Mutating an antibody Fv against the bacterial UPF0235 protein BM485_17395

The surface this antibody covered on the bacterial UPF0235 protein BM485_17395 was mostly beta strand, bordered by loops, with hydrophobic and charged side chains mixed across it. Every structure and outcome here was predicted by computer, and none was measured in an assay.

Target sequence: MSFMEAVSDRSVALALYIQPKSSKNTVCGLHGNELKIALTAPPVEGKANKAVIAYLAKLFGVTKSSVTIISGRQSRHKRCLVDGIGIEQAEKILEGRSQSDEGKK

Starting Fv: VH: QVELVQSGAEVKKPGESLKISCKGSGYTFPHYRYGWVRQAPGKGLEWMGEIDPEHGVTEYSPSFQGQVTISADKSISTAYLQWSSLKASDTAMYYCARTEGLRAFYLYWGQGTLVTVSS VL: DIALTQPASVSGSPGQSITISCTGTSSGDFVMILVSWYQQHPGKAPKLMIYEANKRASGVSNRFSGSKSGNTASLTISGLQAEDEADYYCSSDVKNLGIYVFGGGTKLTVL

Modelled complex:
Amino acid sequence: MSFMEAVSDRSVALALYIQPKSSKNTVCGLHGNELKIALTAPPVEGKANKAVIAYLAKLFGVTKSSVTIISGRQSRHKRCLVDGIGIEQAEKILEGRSQSDEGKK
Amino acid sequence: QVELVQSGAEVKKPGESLKISCKGSGYTFPHYRYGWVRQAPGKGLEWMGEIDPEHGVTEYSPSFQGQVTISADKSISTAYLQWSSLKASDTAMYYCARTEGLRAFYLYWGQGTLVTVSS
Amino acid sequence: DIALTQPASVSGSPGQSITISCTGTSSGDFVMILVSWYQQHPGKAPKLMIYEANKRASGVSNRFSGSKSGNTASLTISGLQAEDEADYYCSSDVKNLGIYVFGGGTKLTVL
């Protein structure tokens, strides 16, 4: 997956496109080479960033302290580090979400 | 072969503007991020900021926010560092460097551009 | 205040091992992540030696190793050689601040 890289056996880096002020928190598939994530949080830096951290923690089954925004704190284009999950497991989680999204169309 | 080639040395006076460049070759330029690193004579490395040309995202060190402008032109594979009004304290070596993928480290470095600002 | 503190200098004899420390500011808000180490010889651009705390960059001797515990990272150079005499900088992303910081640098002298 072009938006995700292994950093270690137990951590991944993600390139994200964040769409705030949406109707629900969900993975929306690809936006270019980034993983698009819709969030209900408003487009206010502190709230949007907190929502990204919380959503990724829940999505990958890790603590919020395991999620770091590396860049793009004031942008919809964010890079994040997720500790506590390896790339193979992260891919499986996202494949389930991608197939579900495509099936709705 | 990945290569970063910076513009040549500059000798300037206080108050003048300056834009120095870092041209990448041997790879797809917008797929990477570019940092600028300052090294005053006899001093250590200082991270100034970084640009993601593909997405137009720029990050600045708090020490350099508002002091410089970092930009890029994807059509000519070039990153820039710019001052609107140079000070004598801007005298330093300036390096550009490229990150690898989504990771947070600089593997490829330009040769440096020496900027001298004196009356 | 965001800073990475390194010793100003270290020295060793050929064949010995040395360790250079890199410690983040002890405030609860400063957390080092993705620590790297760079070597710089006089008049040259920095060279990446270690990334992600303990991974060697391609072509870097296995005499160089890195570790991190809490807010302190370490670079260890074993079997010191004359060409190891250089300045060494640690660096880190700072968690959730979107900034990258270099340490003050350490001059290694090989006696």
């Amino acid at each position: 997956m072009s938006f995700m890289e292994a950093v270690s056996d137990r951590s991944v880096a993600l390139a994200l496109y964040i769409q705030p002020k949406s109707s629900k928190n969900t993975v929306c598939g690809l936006h270019g080479n980034e993983l698009k994530i819709a969030l209900t949080a408003p487009p206010v830096e502190g709230k949007a960033n907190k929502a990204v951290i919380a959503y990724l923690a829940k999505l990958f089954g890790v603590t919020k302290s395991s999620v770091t925004i590396i860049s793009g704190r004031q942008s919809r284009h964010k890079r994040c580090l997720v500790d506590g999950i390896g790339i193979e497991q992260a891919e499986k989680i996202l494949e389930g979400r991608s197939q579900s999204d495509e099936g709705k169309k | 072969q990945v290569e970063l080639v910076q513009s040549g040395a500059e000798v300037k006076k206080p108050g003048e503007s300056l834009k120095i460049s870092c041209k990448g070759s041997g790879y797809t330029f917008p797929h990477y991020r570019y940092g600028w690193v300052r090294q005053a004579p006899g001093k250590g490395l200082e991270w100034m900021g970084e640009i993601d040309p593909e997405h137009g995202v720029t990050e600045y060190s708090p020490s350099f926010q508002g002091q410089v402008t970092i930009s890029a032109d994807k059509s000519i594979s070039t990153a820039y560092l710019q001052w609107s009004s140079l000070k004598a304290s801007d005298t330093a070596m300036y390096y550009c460097a490229r990150t690898e993928g989504l990771r947070a480290f600089y593997l490829y470095w330009g040769q440096g551009t020496l900027v001298t600002v004196s009356s | 205040d965001i800073a990475l503190t390194q010793p100003a200098s270290v020295s060793g004899s050929p064949g010995q091992s040395i360790t250079i420390s890199c410690t983040g500011t002890s405030s609860g808000d400063f957390v080092m992540i993705l620590v790297s180490w760079y070597q710089q010889h006089p008049g040259k651009a920095p060279k990446l030696m270690i990334y992600e705390a303990n991974k060697r960059a391609s072509g870097v001797s296995n005499r160089f190793s890195g570790s991190k515990s809490g807010n302190t990272a370490s670079l260890t150079i074993s079997g010191l050689q004359a060409e190891d005499e250089a300045d060494y900088y640690c660096s880190s992303d700072v968690k959730n601040l979107g900034i990258y910081v270099f340490g003050g640098g350490t001059k290694l002298t090989v006696l």

Residues are numbered sequentially along each chain, not by an antibody scheme. At the start, heavy-chain Leu102 in CDR-H3 lay against target Met4, Glu5, Ala13, Leu14 and Ala15, and heavy-chain Glu50 formed a salt bridge with target Arg79. The light chain covered target Val7, Thr68 and Leu81. Each step was made on the best design so far, called the working design, and compared with it.

Step 1 changed heavy-chain arginine 33 to serine, and predicted engagement of the target waned sharply. This CDR-H1 arginine had rested against target Arg79 despite their shared positive charge. With serine, the complex could not be modelled reliably, which suggested that bulk mattered here. The mutation was dropped.

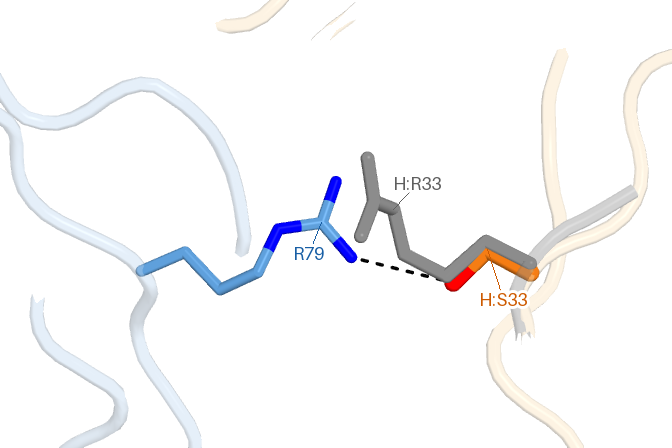
Heavy-chain arginine 33 to serine near target Arg79, with the old side chain gray, the new one orange and the target residue blue. Throughout, dashed lines are the polar contacts of just the one model drawn; the discussion ignores those that don't recur across predictions.

Step 2 was heavy-chain phenylalanine 29 to serine, and the computed call was far better. In CDR-H1, Phe29 had made no consistent target contact, and Ser29 only grazed target Glu5. The gains came next door: heavy-chain Pro30 met target Asn33, and heavy-chain His31 hydrogen-bonded to the backbones of target Ser2 and Asn33. Removing the ring probably let the loop settle differently, outweighing the loss of heavy-chain Arg103's bonds to target Glu5 and Ala6. Ser29 joined the working design.

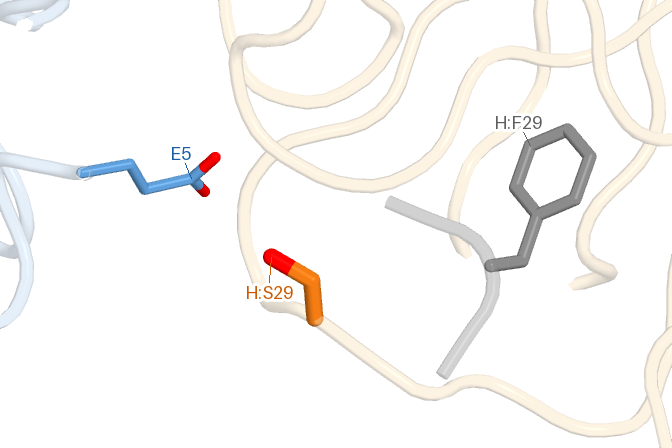
Heavy-chain phenylalanine 29 to serine near target Glu5, with the old binder overlaid on the new pose.

In step 3, for the light-chain asparagine 96 to glutamine variant, predicted affinity fell steeply. The backbone of this CDR-L3 residue had hydrogen-bonded to target Arg73, whereas glutamine held no lasting contact. Target Arg79 also swapped its salt bridge from heavy-chain Glu50 to Asp52 and lost its bond to the heavy-chain Leu102 backbone. One extra methylene seemed to have disturbed the wider interface, so Asn96 stayed.

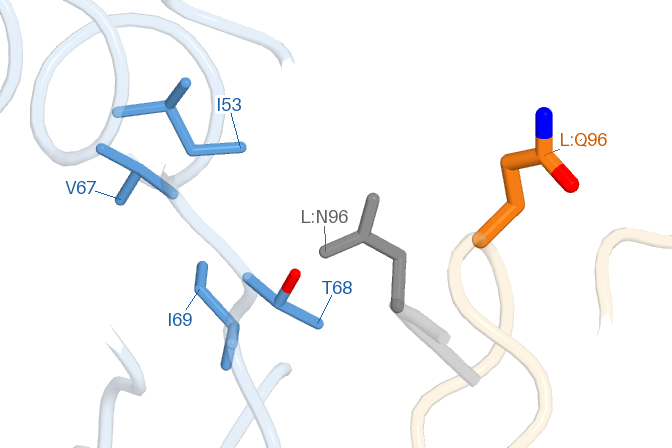
Light-chain asparagine 96 to glutamine, with target Ile53, Val67, Thr68 and Ile69.

Given heavy-chain arginine 33 to tyrosine in step 4, the variant was expected to surpass the working design in binding. Tyrosine still lay against target Arg79, but without the like charge, and an aromatic ring is generally a good partner for a guanidinium group. That was the likely benefit. Elsewhere, heavy-chain Arg103 reached target Val7 and light-chain Lys95 bonded to target Thr68, while heavy-chain Leu102 left target Met4. Tyr33 was kept.

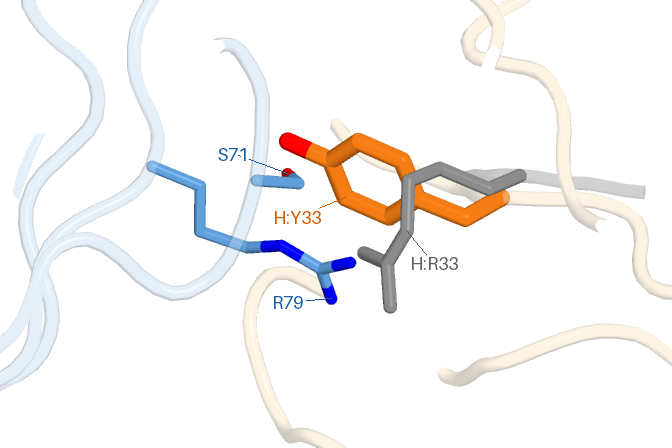
Heavy-chain arginine 33 to tyrosine, with target Ser71 and Arg79.

Applied together in step 5, heavy-chain histidine 55 to tyrosine and light-chain glycine 98 to tyrosine were predicted to be binding-neutral. In CDR-H2, Tyr55 repeated histidine's contacts with target Glu34 and His77. In CDR-L3, where glycine had only skimmed the surface, Tyr98 leaned on target Ile69 and Arg73 and hydrogen-bonded to target Asn49. Heavy-chain Arg103 slipped off target Val7, perhaps offsetting those additions. Neither mutation was kept.

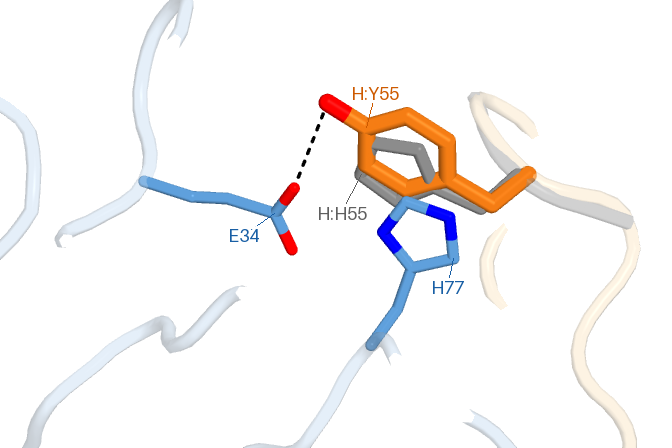
Heavy-chain histidine 55 to tyrosine, with target Glu34 and His77.

With heavy-chain glycine 101 to lysine and light-chain leucine 34 to valine in place for step 6, modelled binding was much weaker. Lys101 in CDR-H3 made fuller contact with target Glu5 than glycine had, though no salt bridge, while the shorter Val34 in CDR-L1 nearly lost target Leu81. Heavy-chain His55 also lost its hydrogen bond to target Glu34. Thinner hydrophobic packing or the loss of a flexible glycine could have been responsible, and both mutations were discarded.

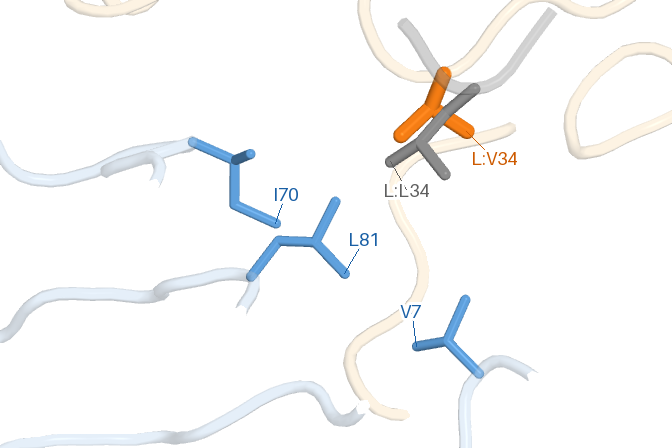
Light-chain leucine 34 to valine, with target Val7, Ile70 and Leu81.

Step 7 changed light-chain glycine 98 to serine, and predicted engagement persisted essentially unchanged. Serine settled against target Arg73, which glycine had only brushed, but formed no hydrogen bond with it. That small addition was apparently too little to matter, and it was not adopted.

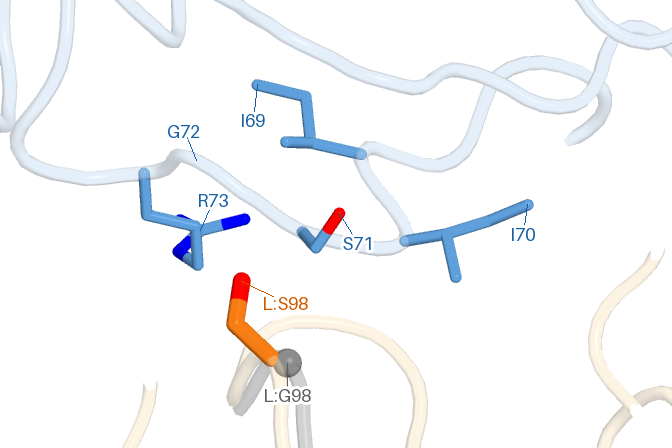
Light-chain glycine 98 to serine, beside the target stretch from Ile69 to Arg73.

Step 8 paired light-chain aspartate 93 to leucine with light-chain glycine 98 to serine, and the computed call was better. In CDR-L3, Asp93 had hardly reached target Ile70. Leucine packed against it, as light-chain Leu34 now did too, giving that hydrophobic side chain more suitable neighbours than a carboxylate. Ser98 hydrogen-bonded to target Arg73 and the backbone of target Ile69. Since serine alone had been neutral, Leu93 appeared necessary, either by itself or by helping to position the serine. Both were carried forward.

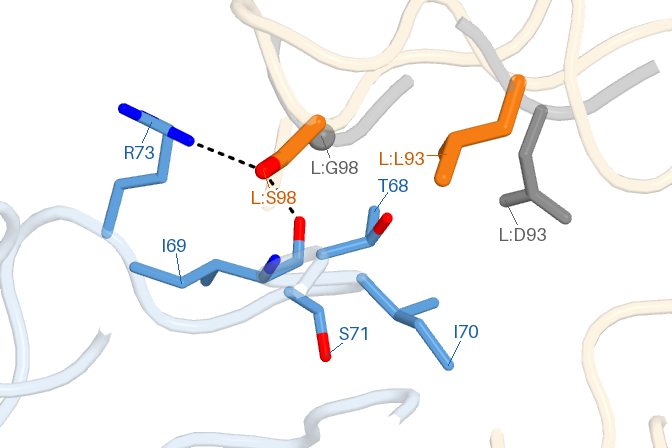
Light-chain aspartate 93 to leucine and glycine 98 to serine, with target Thr68, Ile69, Ile70, Ser71 and Arg73.

In step 9, for the heavy-chain valine 57 to asparagine variant, predicted affinity stayed level. This CDR-H2 valine had touched target Ser75 and His77, and asparagine retained only Ser75. The lost contact seemed to contribute little, and Val57 remained.

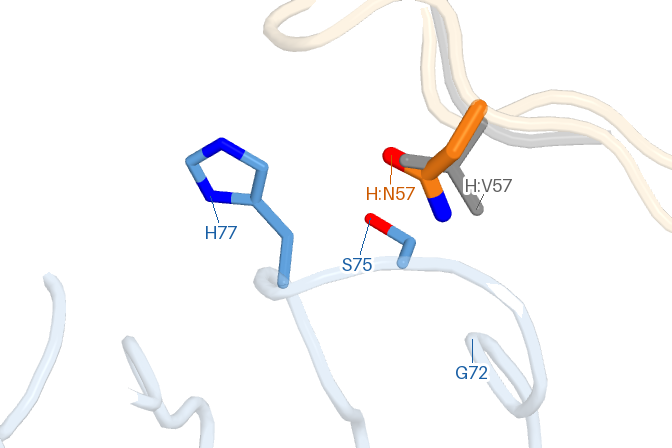
Heavy-chain valine 57 to asparagine, with target Gly72, Ser75 and His77.

Given heavy-chain tyrosine 33 to phenylalanine and light-chain isoleucine 33 to asparagine in step 10, the variant was expected to roughly equal the working design. Phenylalanine kept the contact with target Arg79, suggesting that the ring mattered more than the hydroxyl. In CDR-L1, asparagine turned a glancing contact with target Asp83 into a hydrogen bond. Light-chain Lys95 gained bonds too, but those to the target Val7 backbone disappeared, so gains and losses may have cancelled. Neither mutation was retained.

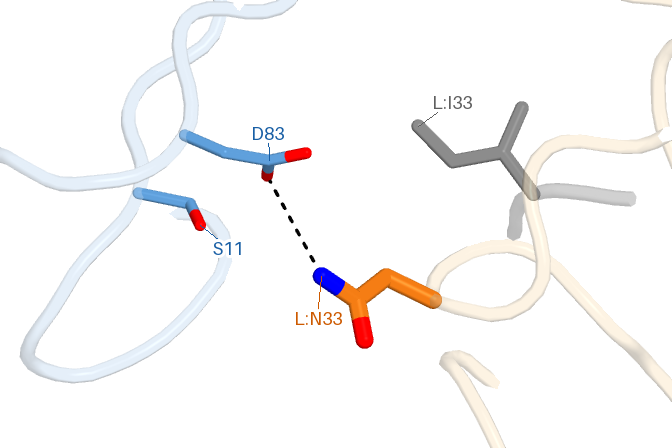
Light-chain isoleucine 33 to asparagine near target Ser11 and Asp83, with the old binder overlaid on the new pose.

Applied in step 11, light-chain leucine 97 to tryptophan was neutral for predicted binding. Both side chains at this CDR-L3 position merely brushed target Arg73, so the large ring found nothing new to cover. Leu97 stayed.

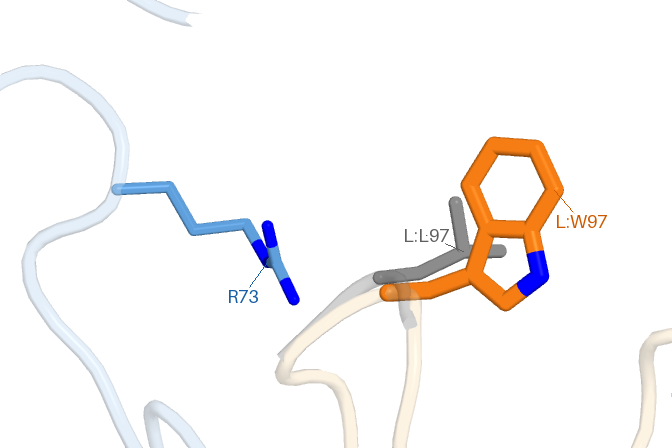
Light-chain leucine 97 to tryptophan, with target Arg73.

With heavy-chain leucine 102 to tryptophan and light-chain lysine 55 to isoleucine in place for step 12, modelled binding was weaker. Tryptophan reached toward target Ser2 and Phe3, giving up leucine's hold on target Ala13, Leu14 and Arg79. Heavy-chain Pro30 and His31 lost their contacts around target Ser2 and Asn33, as though crowded out. In CDR-L2, Ile55 touched target Ser8 but could not replace lysine's hydrogen bond to the target Val7 backbone. Either mutation could have done the damage, and both were dropped.

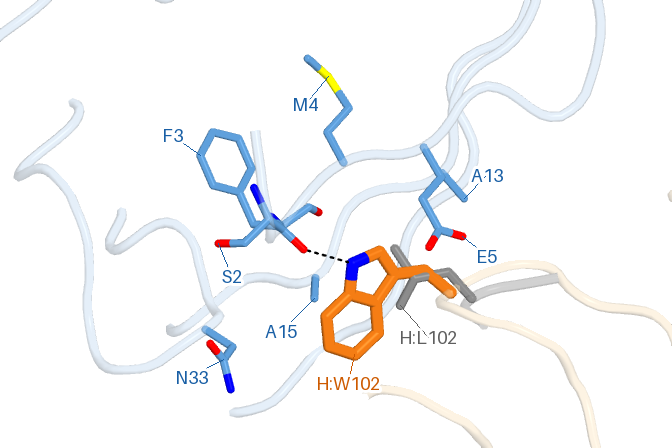
Heavy-chain leucine 102 to tryptophan, with target Ser2 through Glu5, Ala13, Ala15 and Asn33.

Step 13 changed heavy-chain proline 30 to glutamine, and predicted engagement held steady. This CDR-H1 position traded target Asn33 for target Ser2, while light-chain Asn96 lost its backbone bond to target Arg73. The exchange looked roughly even, and Pro30 remained.

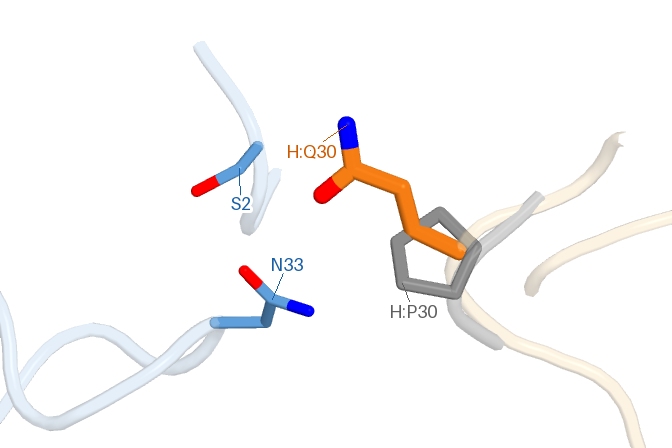
Heavy-chain proline 30 to glutamine, with target Ser2 and Asn33.

Step 14 was heavy-chain histidine 55 to tyrosine alone, and the computed call was no real difference. Both rings lay against target Glu34 and His77. Tyrosine added a hydrogen bond to that glutamate, which histidine by now lacked, but such bonds compete with water and this one may have been worth little. His55 stayed.

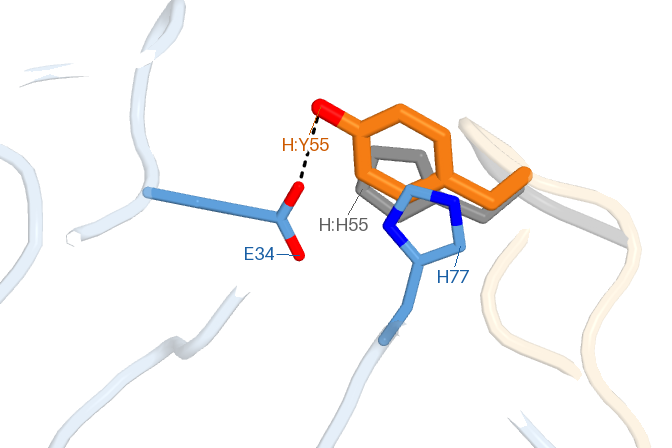
Heavy-chain histidine 55 to tyrosine, beside target Glu34 and His77.

In step 15, for the variant combining heavy-chain alanine 104 to tyrosine with light-chain leucine 34 to valine, predicted affinity fell. Ala104 in CDR-H3 had touched only target Ile70, and tyrosine added target Val7, Ala13, Arg79 and a hydrogen bond to the target Cys80 backbone. However, Val34 left target Ile70 and Leu81 for Val7, and heavy-chain Val57, Glu59 and Leu102 all lost contacts. The ring may have displaced its neighbours, or the shorter valine may have been the problem, as it could have been in step 6. Neither was kept.

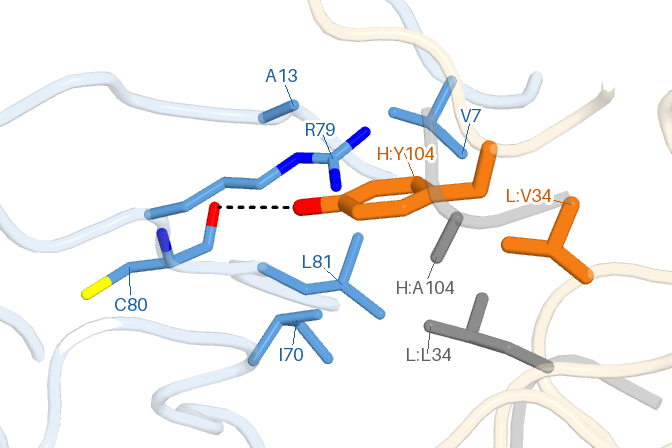
Heavy-chain alanine 104 to tyrosine and light-chain leucine 34 to valine, with target Val7, Ala13, Ile70, Arg79, Cys80 and Leu81.

Given heavy-chain glutamate 59 to aspartate in step 16, the variant was expected to bind about as well as the working design. The shorter CDR-H2 acid still touched target Ser71 and bonded to the target Gly72 backbone. It lost a bond to the target Arg73 backbone, which appeared dispensable. Glu59 remained.

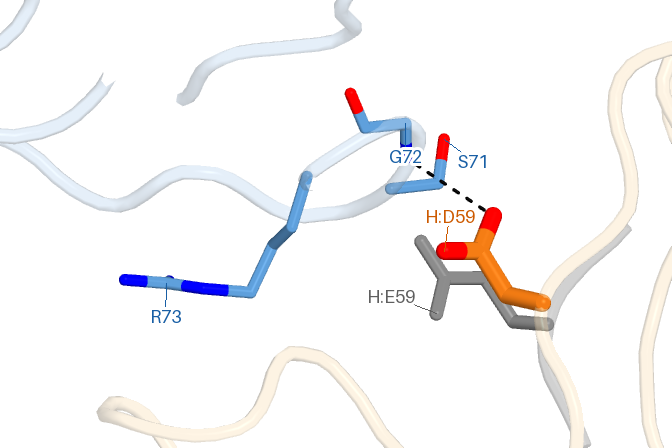
Heavy-chain glutamate 59 to aspartate, with target Ser71, Gly72 and Arg73.

The best design overall came from step 8 and was predicted to bind far better than the start, with a confidently modelled interface. It carried heavy-chain Ser29 and Tyr33 and light-chain Leu93 and Ser98.

Final Fv: VH: QVELVQSGAEVKKPGESLKISCKGSGYTSPHYYYGWVRQAPGKGLEWMGEIDPEHGVTEYSPSFQGQVTISADKSISTAYLQWSSLKASDTAMYYCARTEGLRAFYLYWGQGTLVTVSS VL: DIALTQPASVSGSPGQSITISCTGTSSGDFVMILVSWYQQHPGKAPKLMIYEANKRASGVSNRFSGSKSGNTASLTISGLQAEDEADYYCSSLVKNLSIYVFGGGTKLTVL

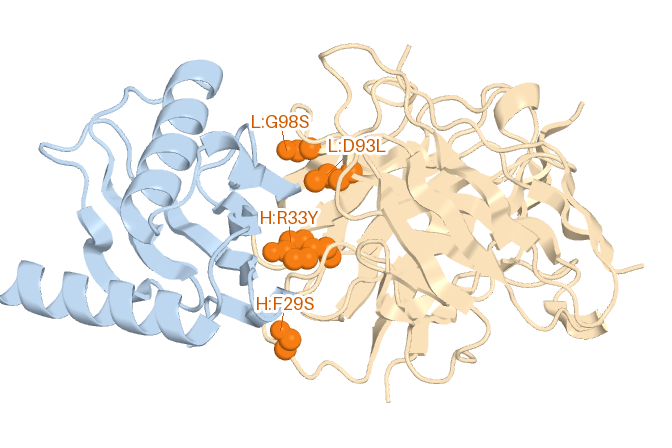
The whole final complex, with the target pale blue, the binder pale orange and the side chains that differ from the start as orange spheres.

For this target, the predictions favored an aromatic ring at heavy-chain 33 against target Arg79, alongside the heavy-chain Glu50 salt bridge. They preferred a small serine at heavy-chain 29, apparently so that CDR-H1 could reach target Ser2 and Asn33. They also favored hydrophobic cover for target Ile70 from light-chain Leu93, paired with a hydrogen-bonding light-chain Ser98. Leucines at heavy-chain 102 and light-chain 34 appeared to anchor the binder on the strands, while heavy-chain 30, 55, 57 and 59 and light-chain 97 tolerated the replacements tried without benefit.

The predictions argued against shrinking heavy-chain 33 to serine or lengthening light-chain Asn96. Less certainly, because these came in pairs, they disfavored extra bulk at heavy-chain 101, 102 or 104, a shorter side chain at light-chain 34, and a nonpolar replacement for light-chain Lys55.